# Designing a minibinder against ribosomal protein bS6

The target was bS6, a protein of the small ribosomal subunit, from an Aerophobetes bacterium.

Target sequence: MDTYEVILAFQPELDEEIRKATLEKLESIISDGKGKIEDLNQLGMRKFAYEVKKAKEGFFVLASFQTEPSQISRIREFLNSDEVIVRAMLTKQRIPAKGEKDGQSEQSAVDRTSHQGT

Starting binder, 71 residues: GDFVLYVVGSALYEEEDPNSKDYVFDFALEYEDGEIEYYEVWFDAKGLTYEQIELEMQEAFDFILEKVENQ

Folding the sequences together gives this model.
């Protein structure tokens, strides 16, 4: 059971009851996977840096939840496919990969999977 | 205490998933005492330009900063 955080952006003119229903779907999916939402913080309207699904702004919600790592792909599929969620960004703290510094070991990183500059 | 947050890399999350559209940024949060915490940030990159992916990276960076500062 790991802790995750997700920032969701909803369509800007979405009815509050539809937004609530969508958040209840998310809670149901997490709950079905034996996880739990720890916190929901409605951040309100914020502008996007670029137009997302024809919207220049969205209603943002920050959710913290616990779930098994095996449930994450199901949750991400829901977040990515729901019509009223225009953007989702999921975060978690991860363990160091082989060759990464962690304060106990020192190794050079080999960036074979990165092809984009910072 | 003081810390430095920086990008470690970006990549597809899993190579074996031929339908994956997910992009992952990896960040390192390094504290002054030498402790390092790593964060994955996942988002749907379907249909995004390179410039939009860079804006998503900046947003992910800011999200990690906000999370850490509110601990």
């Amino acid at each position: 059971m790991d802790t995750y955080e997700v920032i969701l952006a909803f369509q800007p003119e979405l009815d509050e009851e539809i937004r609530k229903a969508t958040l209840e779907k998310l809670e149901s999916i997490i709950s079905d996977g034996k996880g739990k939402i720890e916190d929901l913080n409605q951040l309100g309207m914020r502008k996007f840096a670029y137009e997302v699904k024809k919207a220049k702004e969205g209603f943002f919600v920050l959710a913290s939840f616990q779930t098994e790592p095996s449930q994450i792909s199901r949750i991400r599929e829901f977040l990515n496919s729901d019509e009223v969620i225009v953007r989702a960004m999921l975060t978690k703290q991860r363990i160091p990969a082989k060759g990464e510094k962690d304060g106990q070991s020192e190794q050079s990183a080999v960036d074979r999977t990165s092809h984009q500059g910072t | 205490g003081d810390f430095v947050l920086y990008v470690v890399g970006s990549a597809l999350y899993e190579e074996e998933d031929p339908n994956s559209k997910d992009y992952v940024f990896d960040f390192a949060l390094e504290y002054e005492d030498g402790e390092i915490e790593y964060y994955e940030v996942w988002f749907d990159a379907k249909g995004l330009t390179y410039e939009q992916i860079e804006l998503e990276m900046q947003e992910a960076f800011d999200f990690i900063l906000e999370k850490v500062e509110n601990q």

The site centered on the target strand running from Arg87 to Gln93, which paired with the binder's third strand. Around it lay a target helix bearing Arg76 and Asn80, a sheet surface bearing Glu5 and Ile7, and loops bearing Tyr50 and Arg94. All structures and binding effects here were computed, and none was tested experimentally. Each mutant was compared with the baseline, the best design up to that point.

## The edges of the binder's sheet

The predicted effect of Ser20 to Leu with Asp44 to Asn was detrimental. Binder Leu20 gained a contact with target Asn80, and Asn44 kept one. However, the binder shifted, losing its Asp26 salt bridge to target Arg94 and its Tyr38 hydrogen bond to the target backbone.

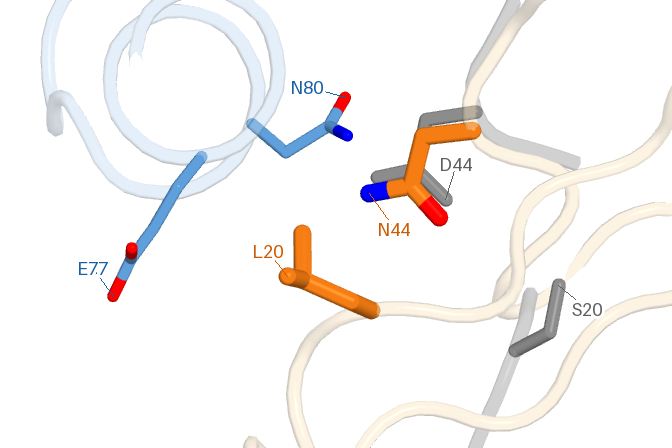
Binder Ser20 to Leu and Asp44 to Asn near target Glu77 and Asn80, with old side chains gray, new ones orange and target residues blue. Here and below, any dashes link polar atoms that lie close in one sampled model; a bond that most other predictions lack is treated as absent in the text.

Bearing Asp26 to Glu and Asp44 to Asn, the binder had about the same predicted affinity. The longer Glu26 only grazed target Arg94, while Asn44 added a hydrogen bond to target Asn80, so losses and gains may have balanced. The baseline was kept.

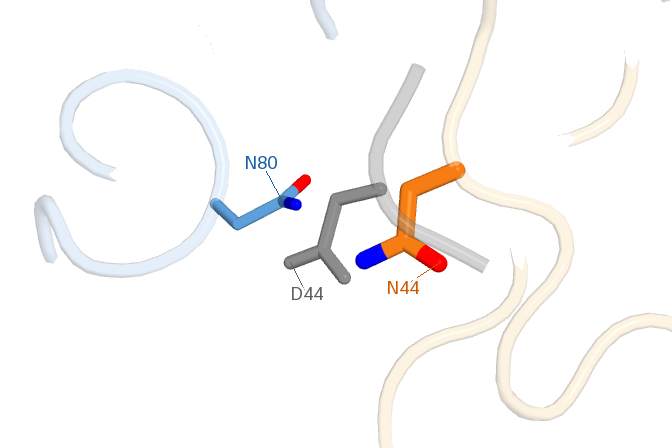
Binder Asp44 to Asn beside target Asn80.

## The binder's helix and the paired strand

With Glu59 to Asp and Lys67 to Tyr, the modeled hold on the target loosened. Binder Asp59 kept the salt bridge to target Arg87, and Tyr67 hydrogen-bonded to target Glu5. In the altered pose, though, binder Val41 left target Met89 and Phe63 left target Leu62. Lost nonpolar contact may have outweighed the polar gains.

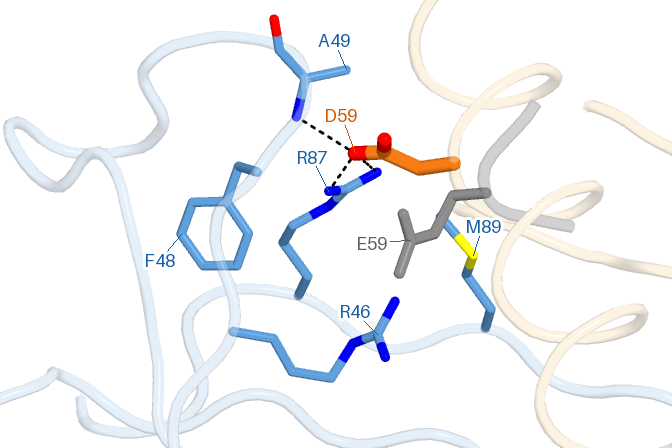
Binder Glu59 to Asp among target Arg46, Ala49, Arg87 and Met89.

In simulations, the mutant combining Val41 to Leu and Glu59 to Ser was predicted to bind far less favorably than the baseline and had no reliable pose. Binder Val41 had rested on target Met89 and Thr91, where leucine might fit poorly, and serine could not replace Glu59's salt bridge to target Arg87.

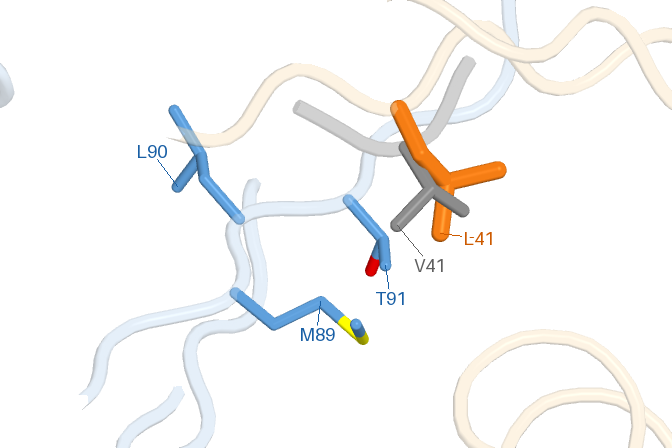
Binder Val41 to Leu, laid onto the earlier pose, by target Met89, Leu90 and Thr91.

For Asp22 to Trp, Tyr38 to Asn and Val41 to Ile, predicted affinity was lower, and the binder's placement was uncertain. The substitutions removed both the acid paired with target Arg76 and the ring lying along target Arg94 and Pro96, and enlarged a side chain facing target Met89. Any could have contributed.

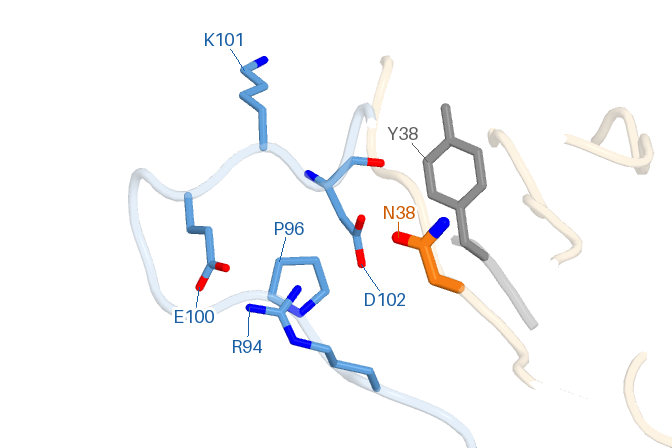
Binder Tyr38 to Asn near target Arg94, Pro96, Glu100 and Lys101.

After Ile36 to Met, Glu40 to Arg and Ala60 to Ile, the binder was expected to bind more loosely. Binder Arg40 kept its backbone hydrogen bond to target Lys92 but replaced a salt bridge to target Arg94 with neighboring positive charges, a plausible cost. Binder Met36 lost contact with target Lys101, while Ile60 stayed on target Met89.

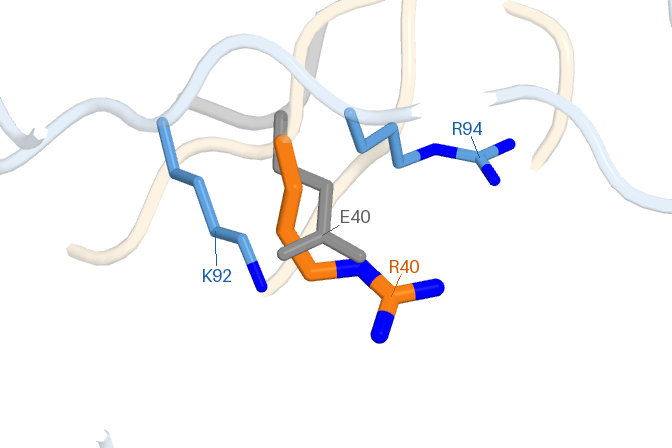
Binder Glu40 to Arg beside target Lys92 and Arg94.

## Around target Tyr50 and Arg87

The computed effect of Glu37 to Ile, Gln52 to Ser and Leu55 to Gln was strongly detrimental, and no pose could be trusted. Binder Gln52 and Leu55 had lain against target Tyr50, and Glu37 against target Gln93. A shorter side chain at 52 and a polar one at 55 may have covered the tyrosine ring poorly.

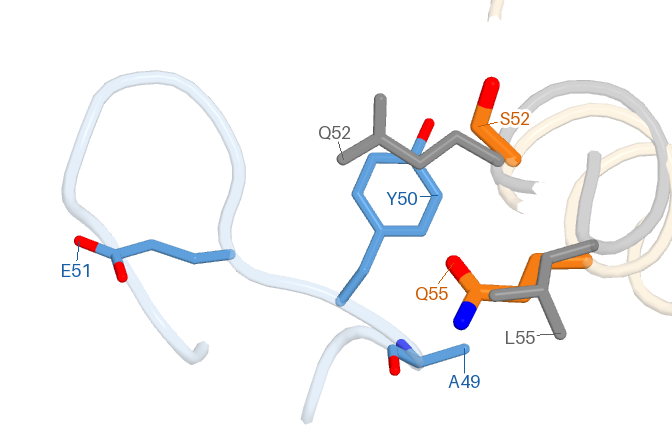
Binder Gln52 to Ser and Leu55 to Gln, laid onto the earlier pose, by target Ala49, Tyr50 and Glu51.

Bearing Ala11 to Gly, Tyr23 to Trp and Glu56 to Asp, the binder was predicted to bind less strongly. Binder Asp56 retained the bonds to target Tyr50 and Arg87 but no longer reached target Met89. The other two positions made no steady target contact, so any effect of theirs was probably indirect.

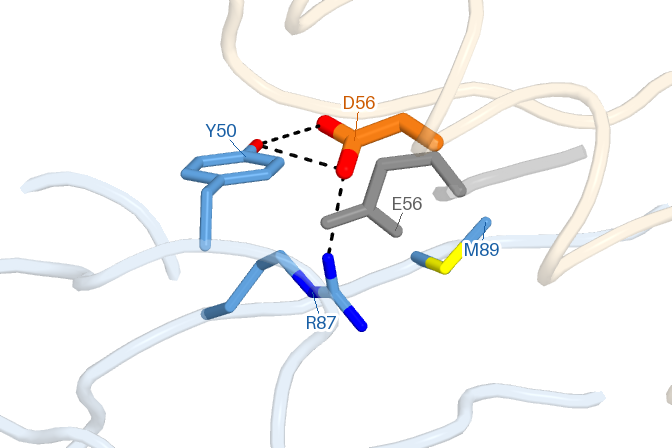
Binder Glu56 to Asp with target Tyr50, Arg87 and Met89.

With binder Tyr50 to Glu and Glu59 to Val, the predicted hold weakened. Binder position 50 had no steady target contact in either form. Val59 still touched target Arg87 but could not pair with its charge, and binder Trp42 slid off target Arg76 as the pose moved.

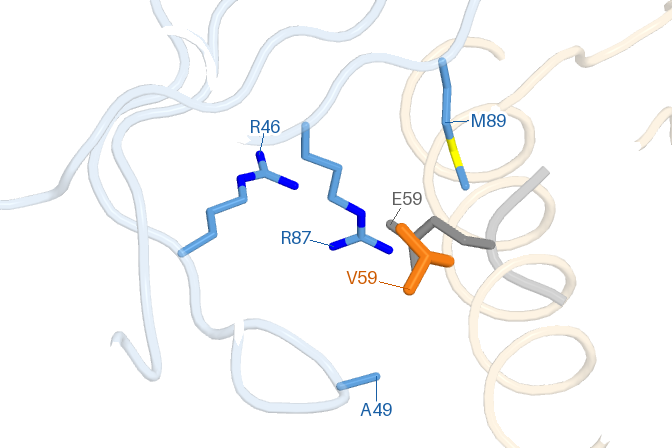
Binder Glu59 to Val among target Arg46, Ala49, Arg87 and Met89.

## Across the two sheets

In simulations, the mutant with Val8 to Phe, Phe63 to Leu and Lys67 to Arg was predicted to bind less favorably, without a dependable pose. Binder Phe63 had spanned target Glu5, Ile7, Leu62 and Thr91, and leucine may have been too small for that patch. Added bulk at binder position 8, near target Glu100, or at 67, against target Glu5, could also have mattered.

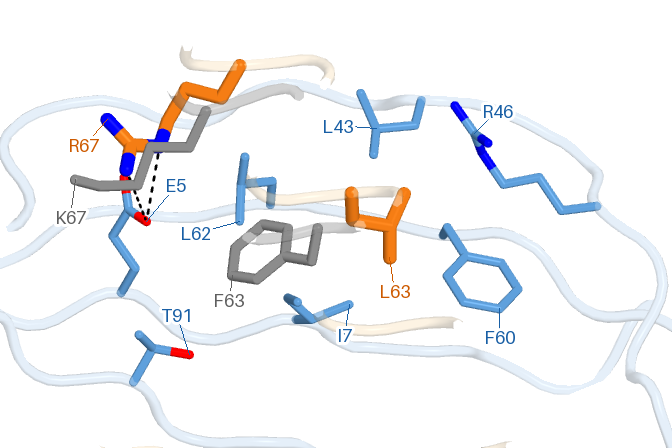
Binder Phe63 to Leu and Lys67 to Arg by target Glu5, Ile7, Leu62 and Thr91.

For Glu37 to Lys with Tyr38 to Phe, computed affinity was similar, and the baseline stood. Binder Lys37 only brushed target Gln93. Phe38 lost the hydrogen bond to the backbone of target Lys101 but stayed on target Arg94, Pro96 and Glu100, suggesting that the ring mattered more than the hydroxyl.

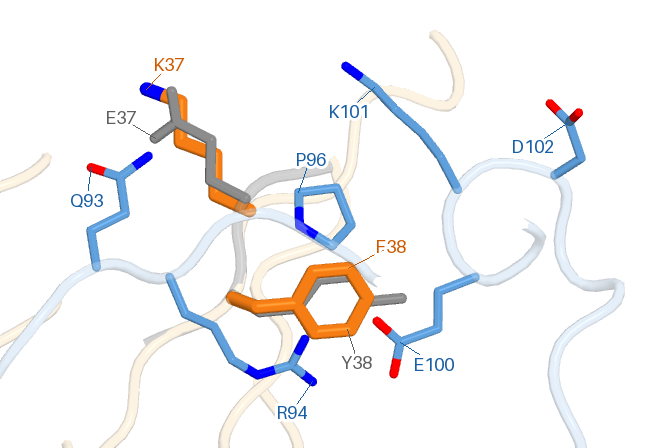
Binder Glu37 to Lys and Tyr38 to Phe along target Gln93, Arg94, Pro96 and Glu100.

After Ser20 to Leu and Val41 to Thr, the binder was expected to bind more tightly, and this mutant became the baseline. Binder Leu20 only skimmed target Asn80. Thr41 left target Met89 but stayed against target Thr91, a polar neighbor that may suit a hydroxyl on a valine-sized side chain. Binder Tyr39 and Trp42 gained contacts as the pose adjusted. Leu20 had earlier appeared with a different partner, so neither substitution was isolated.

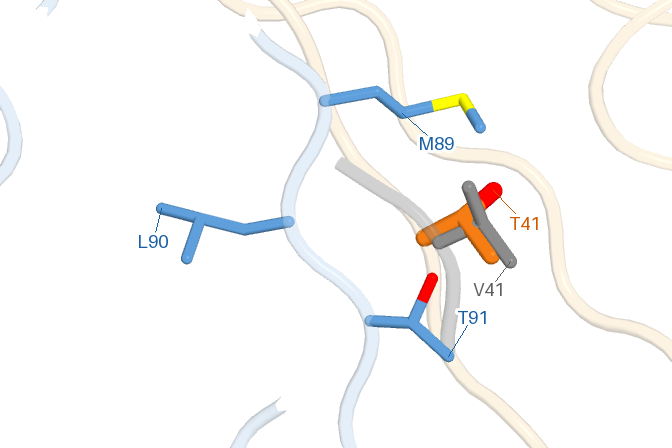
Binder Val41 to Thr beside target Met89, Leu90 and Thr91.

The predicted effect of Val8 to Ile with Phe43 to Ile was beneficial, and both were carried forward. Their own contacts hardly changed: binder Ile8 remained marginal to target Arg94 and Glu100, and Ile43 stayed on target Met89. The gain may have come from a shift that settled binder Leu20 onto target Ser73 and Arg76 and let binder Glu15 hydrogen-bond to that serine.

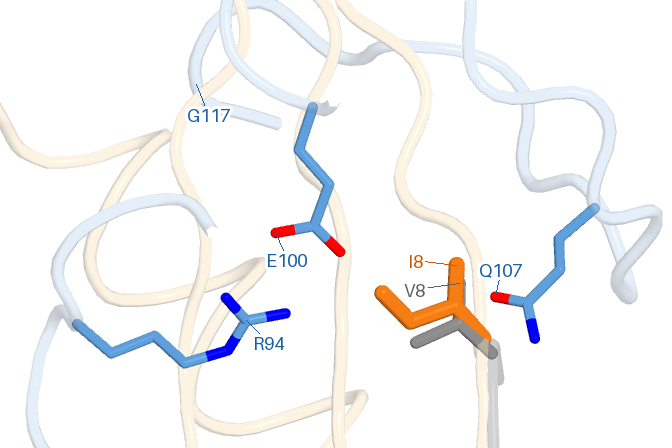
Binder Val8 to Ile near target Arg94, Glu100, Gln107 and Gly117.

## The target's helix, tail and sheet

Bearing Phe3 to His and Leu5 to Ile, the binder was predicted to bind much less strongly. Binder Phe3 had only brushed the target's tail, and neither new residue made steady contact. Binder Glu15 and Leu20 both left target Ser73, but the contacts did not explain so large a loss.

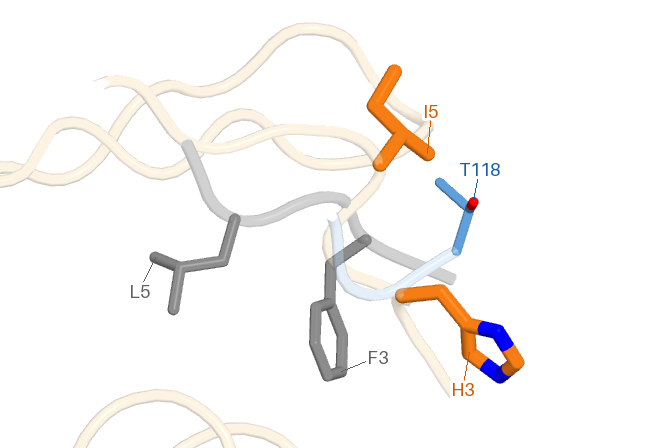
Binder Phe3 to His and Leu5 to Ile near target Thr118, with the old binder laid onto the new pose.

With Phe3 to Met, Leu20 to Met and Ile36 to Val, the modeled hold slackened. Binder Met20 kept target Arg76 and Glu77 but lost Ser73, as did binder Glu15, so branched leucine may have suited this helix better. Binder Met3 made no steady contact, and Val36 only skirted the target loop at Lys101.

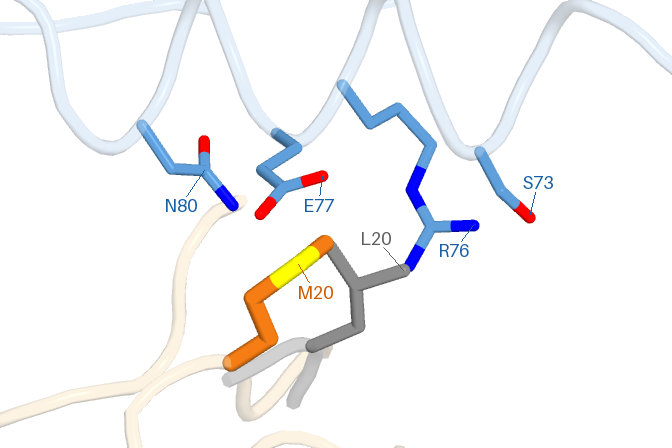
Binder Leu20 to Met against target Ser73, Arg76, Glu77 and Asn80.

In simulations, the mutant with Tyr38 to Trp and Trp42 to Tyr was predicted to bind far less favorably. Both binder residues kept their backbone hydrogen bonds, and Tyr42 still lay on target Arg76. Trp38 lost target Glu100, however, and binder Asp26 lost its salt bridge to target Arg94. The larger ring may have disturbed this region, although it was never tested alone.

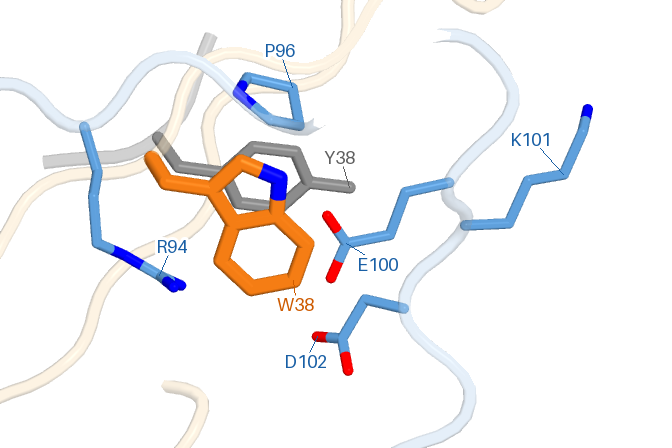
Binder Tyr38 to Trp by target Arg94, Pro96, Glu100 and Lys101.

For Asp17 to Asn, Ile36 to Val and Phe63 to Tyr, predicted affinity was higher, and all three were kept. Binder Asp17 had sat near the like charge of target Glu77, whereas neutral Asn17 hydrogen-bonded to it. Binder Tyr63 hydrogen-bonded to target Glu5 and stayed on target Ile7 and Met89, though it left Leu62 and Thr91. Val36 remained peripheral, and binder Glu59 lost its salt bridge to target Arg87. Offering hydrogen bond donors to two target acids plausibly helped.

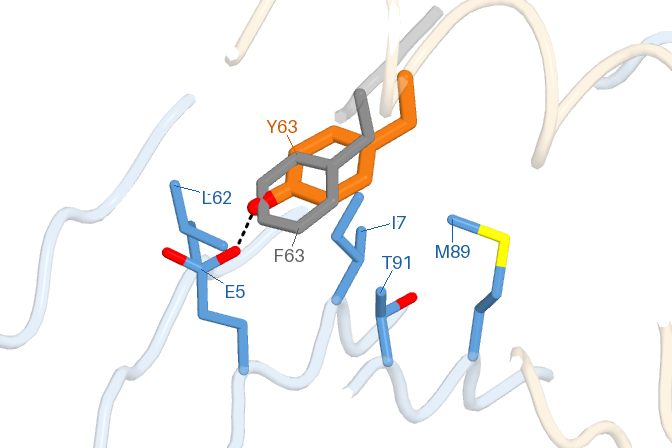
Binder Phe63 to Tyr with target Glu5, Ile7, Leu62, Met89 and Thr91.

## What the target favored

That mutant was the best overall, with a confidently modeled interface and far better predicted binding than the start. It carried Ile8, Asn17, Leu20, Val36, Thr41, Ile43 and Tyr63.

Final sequence: GDFVLYVIGSALYEEENPNLKDYVFDFALEYEDGEVEYYETWIDAKGLTYEQIELEMQEAFDYILEKVENQ

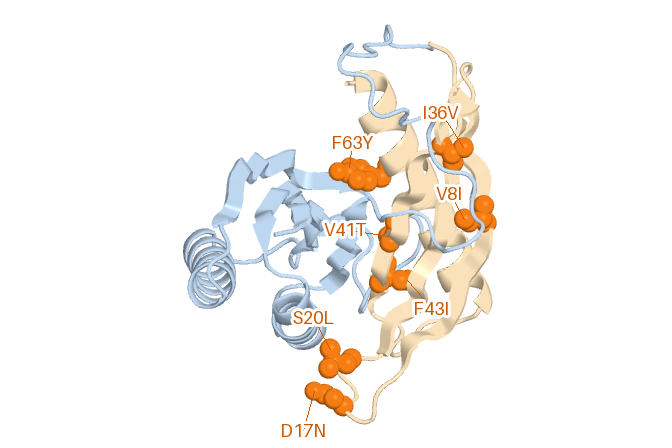
The final complex, with the target pale blue, the binder pale orange and side chains that differ from the start as orange spheres.

The predictions favored a binder strand whose residues 38, 40 and 42 formed backbone hydrogen bonds with target Arg94, Lys92 and Leu90. Along it, they favored tyrosine or phenylalanine at 38, tryptophan at 42 against target Arg76, and isoleucine at 43 on target Met89. Small, polar Thr41 hydrogen-bonded to target Thr91 in the final model.

Around that strand, binder acids at 22, 26 and 56 met target Arg76, Arg94 and Arg87. Target Glu77 and Glu5 took hydrogen bonds from binder Asn17 and Tyr63, the latter also covering target Ile7. Binder Leu20 lay along the target helix, while Gln52 and Leu55 covered target Tyr50.

Because substitutions always came in groups, individual assignments remained inferences. With that caveat, the predictions argued against like charges beside target Arg94 or Glu77, larger side chains at binder 41, asparagine or tryptophan at 38, and loss of the ring at 63. They also disfavored mutants that shortened binder Glu56 or Glu59, or replaced Phe3 despite its slight contact with the target.